Editing a nanobody against a polymerase beta nucleotidyltransferase domain

The target is a polymerase beta nucleotidyltransferase domain-containing protein from the PVC group.

Target sequence: MSVNLDKLPQAVEALVRLGARRVILFGSAAECPEKANDIDLAVEGIPDSRILDADVELMKILECPFDLVSRDMSPRFYDIVRDYGRVLHG

Starting nanobody, numbered sequentially along the chain: QVQLQESGGGLVQAGGSLKLSCTASGLISSISYMGWFRQIARKKREFVASINTIDGSTNYLDSVKGRFIISRDDAKNTLYLQMNSLKPEDTAVYYCAAVTREPTDDGYRSRMYWGQGTQVTVSS

Here is the predicted structure of the unmutated complex.
């Protein structure tokens, strides 16, 4: 299943409404969109209590498989992704 | 990993009903949301319904609200979609989806999984 990046701006907007100060695209969608099977996103600023809301919004908007990493939930993994990912917001 | 297996699709006349099932296996304790999407021929997949597996709250696509009911049997790890008052416009491949909250070395990440789909055809 190939991914559709047309909804990515909409997804970023939803994450920002939930508190995201930074949104990073990483993984294959950032490096080679034509071959990507999912959309990998990392965020900072969304509190833990709202991560499930972010999951639901991404599920509704992206219409494809996704991974979501939060700095608050996985700070070391987030720092790695921030060094290599493509900043979409912040 | 989570595996999802849909069943219950078929051919039904307009105004009829069908009940879809989706059985989850694998790392099922990490599932935080389950839902249904559909793909109408030559169109993108669209969200149909979701359920939060922790608090039971639900969301629906406006056009199916009142006609479709999402539910879950925790003991069977099975998600259902009761589809009533079916219309030809509901004809689609229906996909089960799950979002997990999976552990990492220092926290958690969200990951989404899909089933293979089940065809629903509503004749006029």
């Amino acid at each position: 299943m190939s991914v559709n990046l047309d909804k990515l701006p909409q997804a970023v907007e939803a994450l920002v409404r939930l508190g995201a100060r930074r949104v990073i695209l990483f993984g294959s969608a950032a490096e080679c969109p034509e071959k990507a099977n999912d959309i990998d996103l990392a965020v900072e600023g969304i509190p833990d209590s709202r991560i499930l809301d972010a999951d639901v919004e991404l599920m509704k908007i992206l219409e494809c498989p996704f991974d979501l990493v939060s700095r608050d939930m996985s700070p070391r993994f987030y720092d790695i992704v921030r060094d290599y990912g493509r900043v979409l917001h912040g | 990993q989570v595996q999802l297996q849909e069943s219950g699709g078929g051919l039904v006349q307009a105004g009829g009903s069908l009940k879809l099932s989706c059985t989850a296996s694998g790392l099922i304790s990490s599932i935080s949301y389950m839902g249904w999407f559909r793909q109408i021929a030559r169109k993108k997949r669209e969200f149909v319904a979701s359920i939060n597996t922790i608090d039971g709250s639900t969301n629906y696509l406006d056009s199916v609200k009142g006609r479709f009911i999402i539910s879950r049997d925790d003991a069977k790890n099975t998600l259902y979609l009761q589809m009533n008052s079916l219309k030809p416009e509901d004809t689609a491949v229906y996909y089960c989806a799950a979002v997990t909250r999976e552990p990492t070395d220092d926290g958690y990440r969200s990951r989404m999984y899909w089933g293979q789909g089940t065809q629903v055809t509503v004749s006029s």

Every structure and binding outcome here is computed, and none is measured.

The first design makes the edit Y108R in the nanobody's CDR3, where Y108 hydrogen-bonds through its backbone to target M73 and S74. The model rates it less likely to bind and cannot place it reliably, so the starting sequence remains the current lead. Since arginine could make the same backbone bonds, the side chain probably matters too.

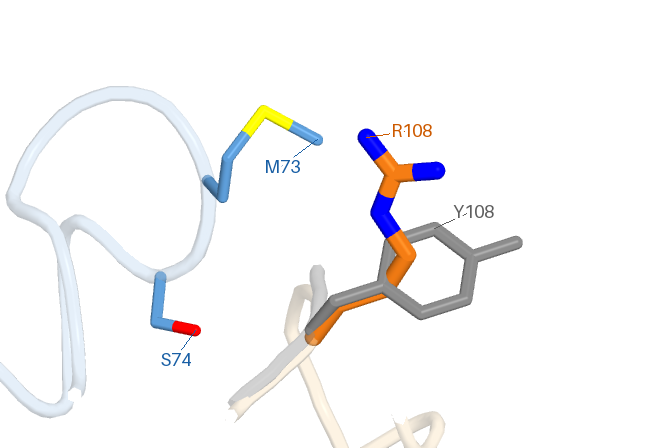
Y108R beside target M73 and S74, with the old side chain gray, the new one orange and target residues blue. These views use one predicted model apiece and draw its polar contacts as dashes; the text counts only contacts that most of the models share.

Y108W puts a larger ring at the same site by target M73 and S74. This design is more likely to bind, by the model, and becomes the current lead. W108 keeps both backbone bonds and also rests against M73, whose flexible, nonpolar side chain plausibly suits a broad indole.

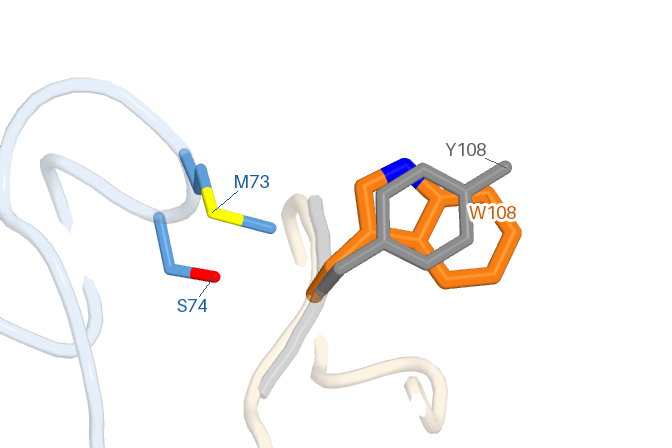
Y108W with target M73 and S74.

Next comes Y33M+V99Y+D106Y+W108L. In CDR1, Y33 lies against target L52, V56 and M59. In CDR3, V99 touches target D55, M59 and F66, D106 meets S74 and R76, and W108 covers M73. The predicted chance of binding falls sharply, and the edits are dropped. No dependable pose emerges, and no one edit can be blamed.

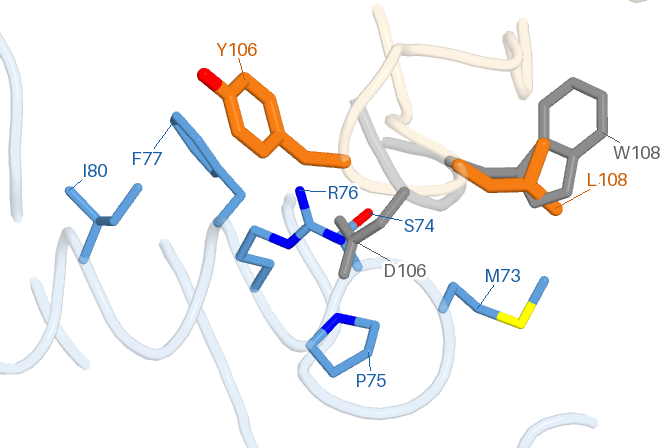
D106Y+W108L near target M73, S74, R76 and F77.

S50G removes a CDR2 side chain that only grazes target M59. The model finds binding more likely, and the edit joins the current lead. G50 has no lasting target contact, and nanobody Y33 loses touch with target L52, so the contacts do not explain the gain.

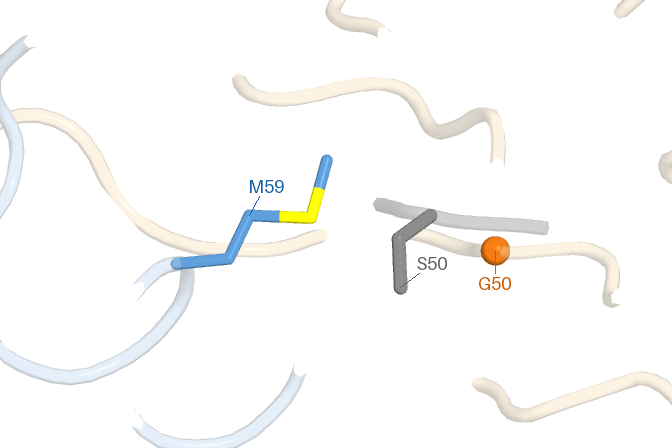
S50G near target M59.

W108R replaces the indole that lies on target M73 while its backbone bonds to S74. Binding becomes less likely in the model, and W108 stays. R108 keeps both contacts, and nanobody R101 and S110 gain packing against target I51 and L68, respectively. Even so, a charged, flexible chain probably covers the methionine less well than a ring does.

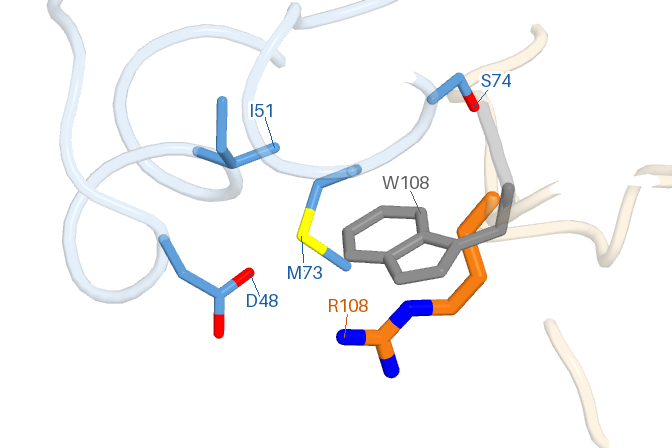
W108R among target D48, I51, M73 and S74.

D106I changes an aspartate that sits against target S74 and R76 and hydrogen-bonds to the R76 backbone. The model judges this design less likely to bind, so it is set aside. I106 touches target F77 instead, and nanobody T104 loses its bond to S74. Nonpolar contact seems a poor exchange for these hydrogen bonds.

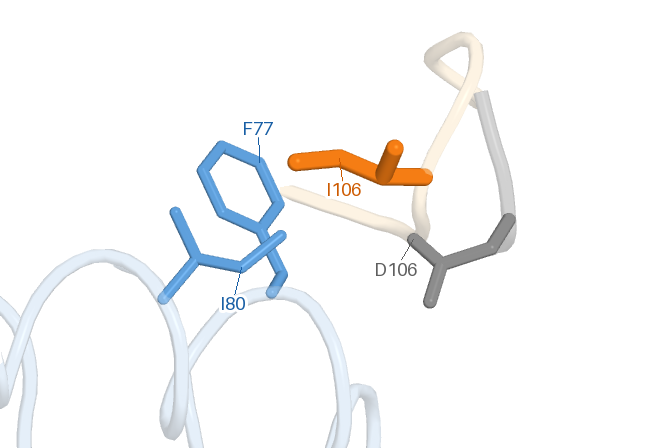
D106I near target F77 and I80, with the old binder laid onto the new pose.

The next design is S32T+I54H+N59E+T100S. Nanobody S32 in CDR1 brushes target L52, and N59 in CDR2 brushes target K60, while I54 in CDR2 and T100 in CDR3 make no steady contact. Predicted to be more likely to bind, it becomes the current lead with all four edits. E59 forms a salt bridge with target K60, while the other three stay marginal or out of contact. The charge pair is a plausible cause, but it is not tested alone.

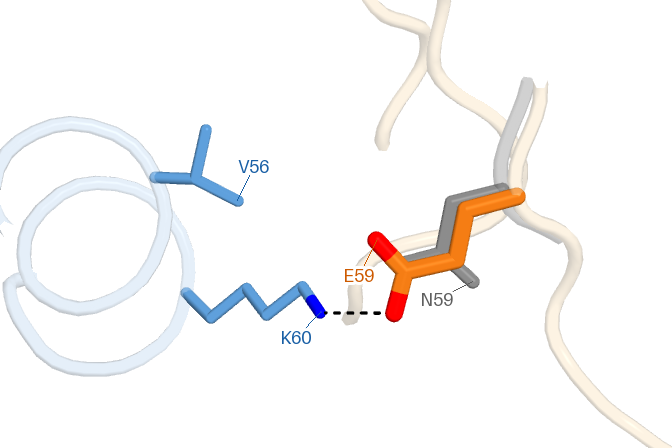
N59E with target V56 and K60.

S110L alters a CDR3 serine that hydrogen-bonds to target D55 and pairs backbone to backbone with target L68. By the model, binding is far less likely, and serine is retained. The pose is too uncertain to read, but leucine has no hydroxyl to offer D55 and may crowd the backbone pairing.

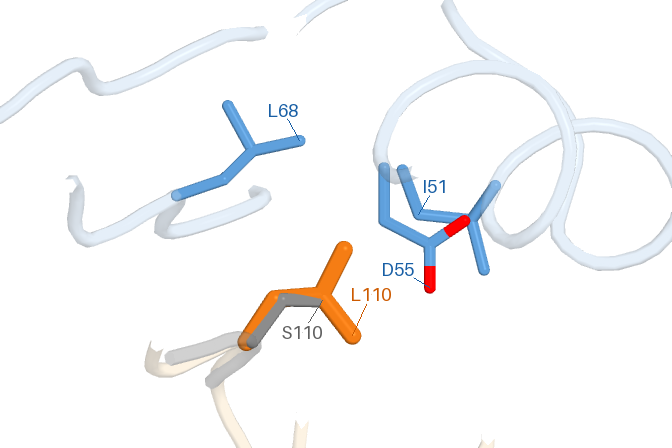
S110L among target I51, D55 and L68.

D106I is now made on the current lead, where the aspartate still meets target S74 and R76. Again the model makes binding less likely, and the edit is discarded. I106 contacts target F77, while the bonds from nanobody T104 to target S74 and from W108 to the M73 backbone disappear. The aspartate may therefore help position its neighbors.

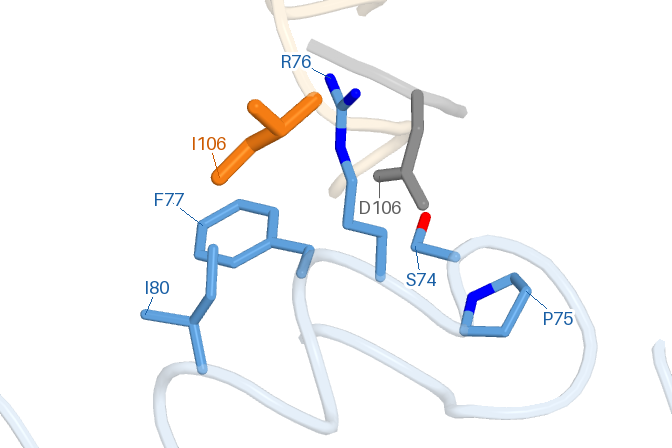
D106I beside target S74, P75, R76, F77 and I80.

M112W enlarges a CDR3 residue that nestles against target M59 and F66 and shares a backbone bond with F66. This design is much less likely to bind in the prediction and is not kept. The model finds no trustworthy arrangement, perhaps because a rigid indole cannot fit where methionine bends into place.

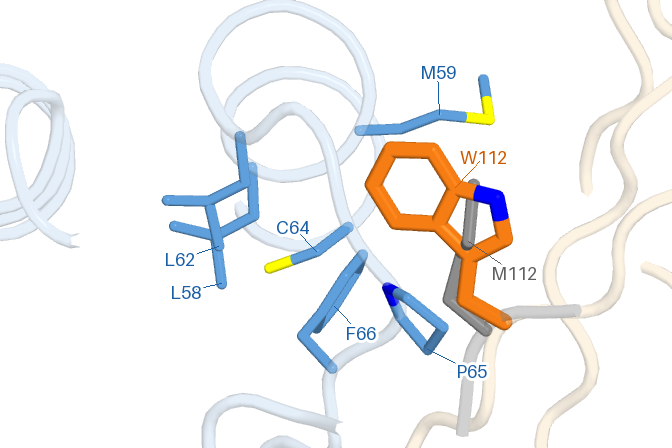
M112W among target L58, M59, P65 and F66.

Y33S shortens the CDR1 residue lying across V56 and M59 on a target helix. The modelled likelihood of binding drops steeply, so Y33 stays. S33 only skims target D55, V56 and M59. Nanobody T32 gains contacts with target L52 and D55, but these apparently cannot replace the ring's nonpolar coverage.

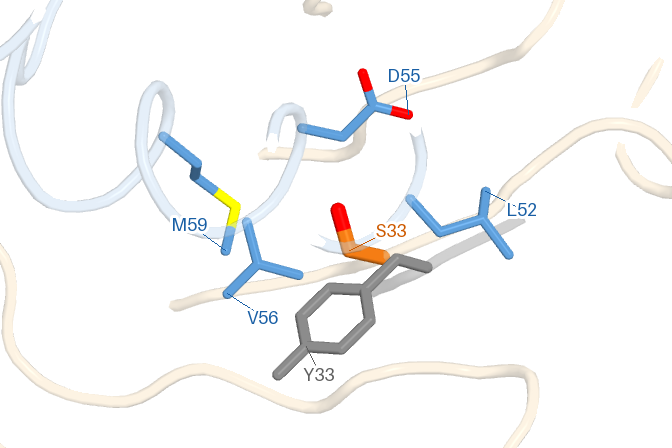
Y33S facing target L52, D55, V56 and M59.

D106G removes the side chain that meets target S74 and R76. The model considers the result far less likely to bind, and the current lead stands. G106 hardly reaches target M73, S74 and P75, and nanobody T104 again loses its bond to S74. With glycine failing too, isoleucine's shape is unlikely to be the whole problem: the aspartate itself seems to contribute.

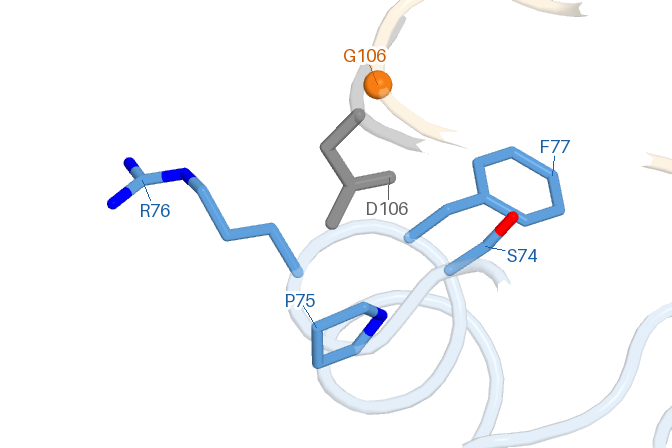
D106G near target S74, P75, R76 and F77.

Y33Q+E59N+S110L+M112Y changes four contacts together: Y33 on target V56 and M59, nanobody E59 with target K60, S110 with target D55 and L68, and M112 on target M59 and F66. Binding is predicted to be much less likely, and none of the edits survives. There is no reliable pose. S110L does comparable harm alone, so the other edits cannot be judged individually.

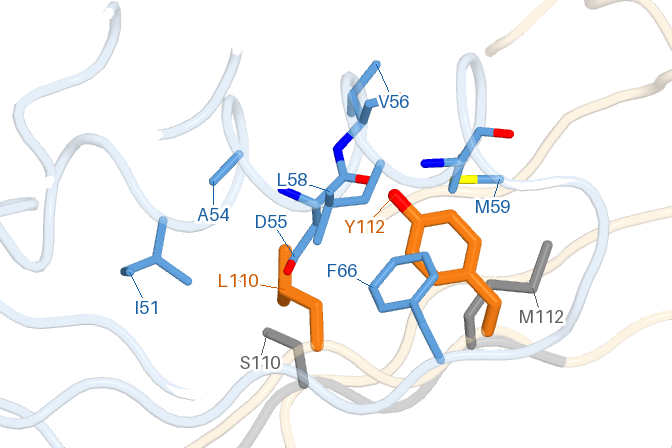
S110L+M112Y near target I51, D55, M59 and F66, with the variant laid onto the earlier design's pose.

D106E keeps the negative charge by target S74 and R76 but adds one carbon. The design proves far less likely to bind, by the model, and is dropped. E106 touches target F77 and bonds to its backbone in place of R76's, while nanobody T104 lets go of S74. The site appears to need aspartate's exact reach, as charge alone does not suffice.

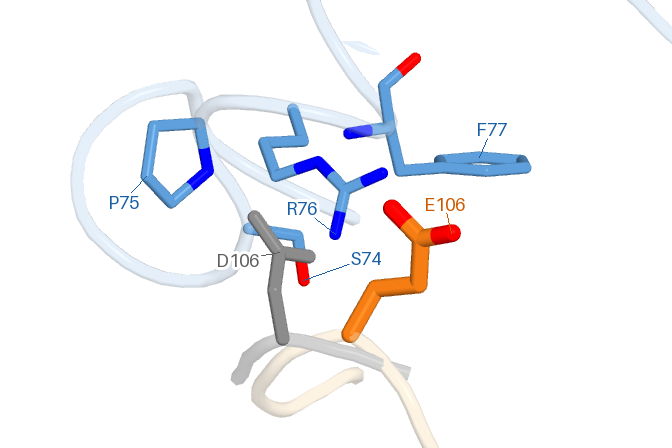
D106E alongside target S74, P75, R76 and F77.

R109Y replaces a CDR3 arginine that forms a salt bridge with target D67. The model rates binding more likely, making this the current lead. Y109 lies across target D67, V69 and F77, while nanobody D106 gains a hydrogen bond to target S74 and W108 reaches target I51. Covering this partly nonpolar patch probably outweighs the lost charge pair, especially as nanobody R111 still pairs with D67.

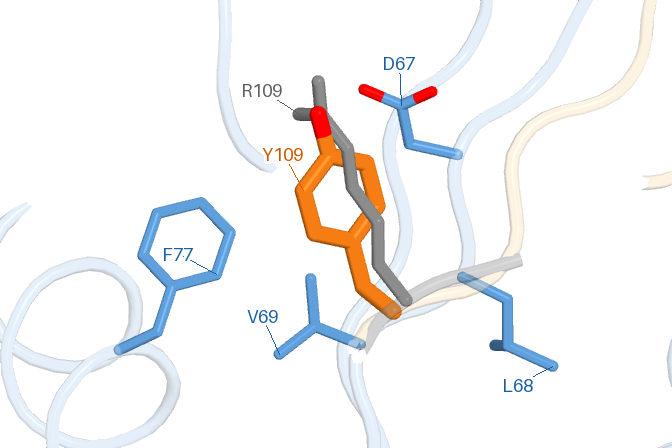
R109Y with target D67, L68, V69 and F77.

Y109F removes the hydroxyl from the ring resting on target D67, V69 and F77. The design is about as likely to bind in the model, and the current lead keeps tyrosine. F109 touches the same three residues, suggesting that the ring does the work.

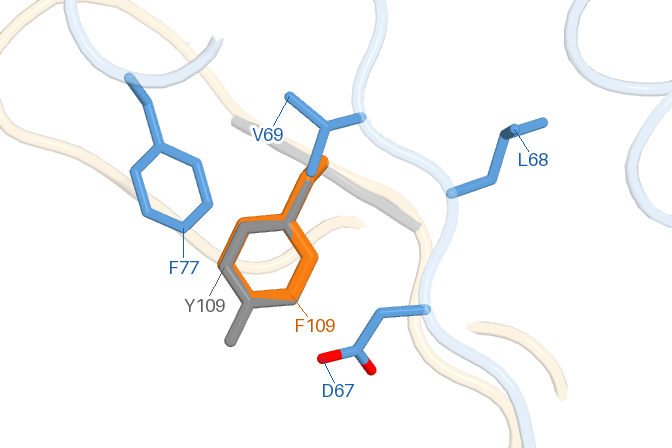
Y109F with target D67, L68, V69 and F77.

D106F replaces the aspartate, which now touches target S74, P75 and R76 and hydrogen-bonds to S74 and the R76 backbone. Its predicted chance of binding is far lower, so D106 remains. F106 settles against target F77 and I80, but nanobody T104 loses S74 and W108 loses I51. As with isoleucine, new nonpolar contact does not seem to repay the lost polar network.

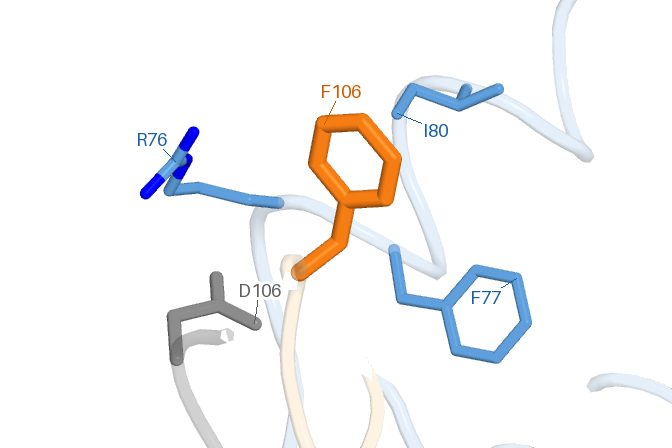
D106F near target R76, F77 and I80, with the old binder laid onto the new pose.

T32V+D106W+G107D+R111H edits CDR1 and CDR3. T32 grazes target L52, D106 holds target S74 through R76, G107 skims target M73 and S74, and R111 pairs with target D67. The model finds this design much less likely to bind, and the current lead is unchanged. V32 packs against L52, W106 touches R76, D107 bonds to the backbone of R76 and F77, and H111 makes a hydrogen bond to D67 in place of the salt bridge. Losing D106 could account for the decline, though the edits are not separated.

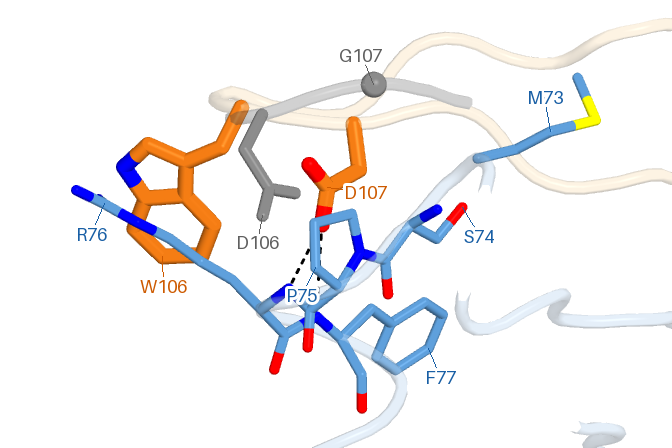
D106W+G107D near target M73, S74, R76 and F77.

The best design overall carries S32T+S50G+I54H+N59E+T100S+Y108W+R109Y. By the model, it is far more likely to bind than the starting nanobody, and its interface is predicted with confidence.

Final nanobody: QVQLQESGGGLVQAGGSLKLSCTASGLISSITYMGWFRQIARKKREFVAGINTHDGSTEYLDSVKGRFIISRDDAKNTLYLQMNSLKPEDTAVYYCAAVSREPTDDGWYSRMYWGQGTQVTVSS

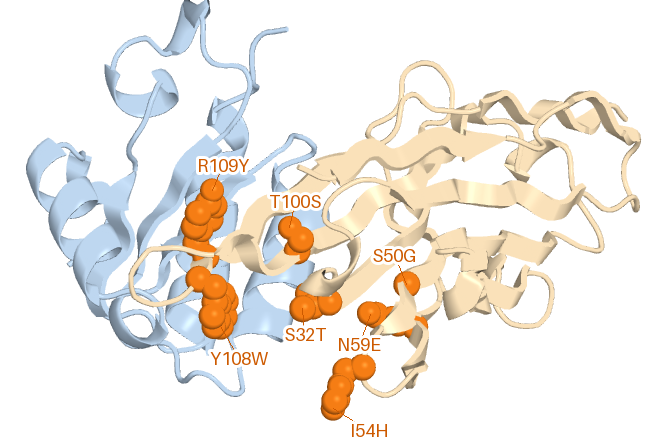
The final complex, with the target pale blue, the binder pale orange and side chains that differ from the start as orange spheres.

Against this target, the predictions favor a CDR3 that combines precise hydrogen bonds with aromatic packing. They prefer aspartate at nanobody position 106 for target S74 through R76, tryptophan at 108 for target I51 and M73, and tyrosine or phenylalanine at 109 for target V69 and F77. Small, polar S110 and flexible M112 pair with the backbone of target L68 and F66, and Y33 covers target V56 and M59. Salt bridges from nanobody E59 to target K60 and from R111 to target D67, along with packing by V99 and framework F37, F47 and W114, support the modelled interface, though none is tested alone. The predictions argue against replacing D106 even with glutamate, putting arginine at 108, adding bulk at 110 or 112, and giving up the ring at 33.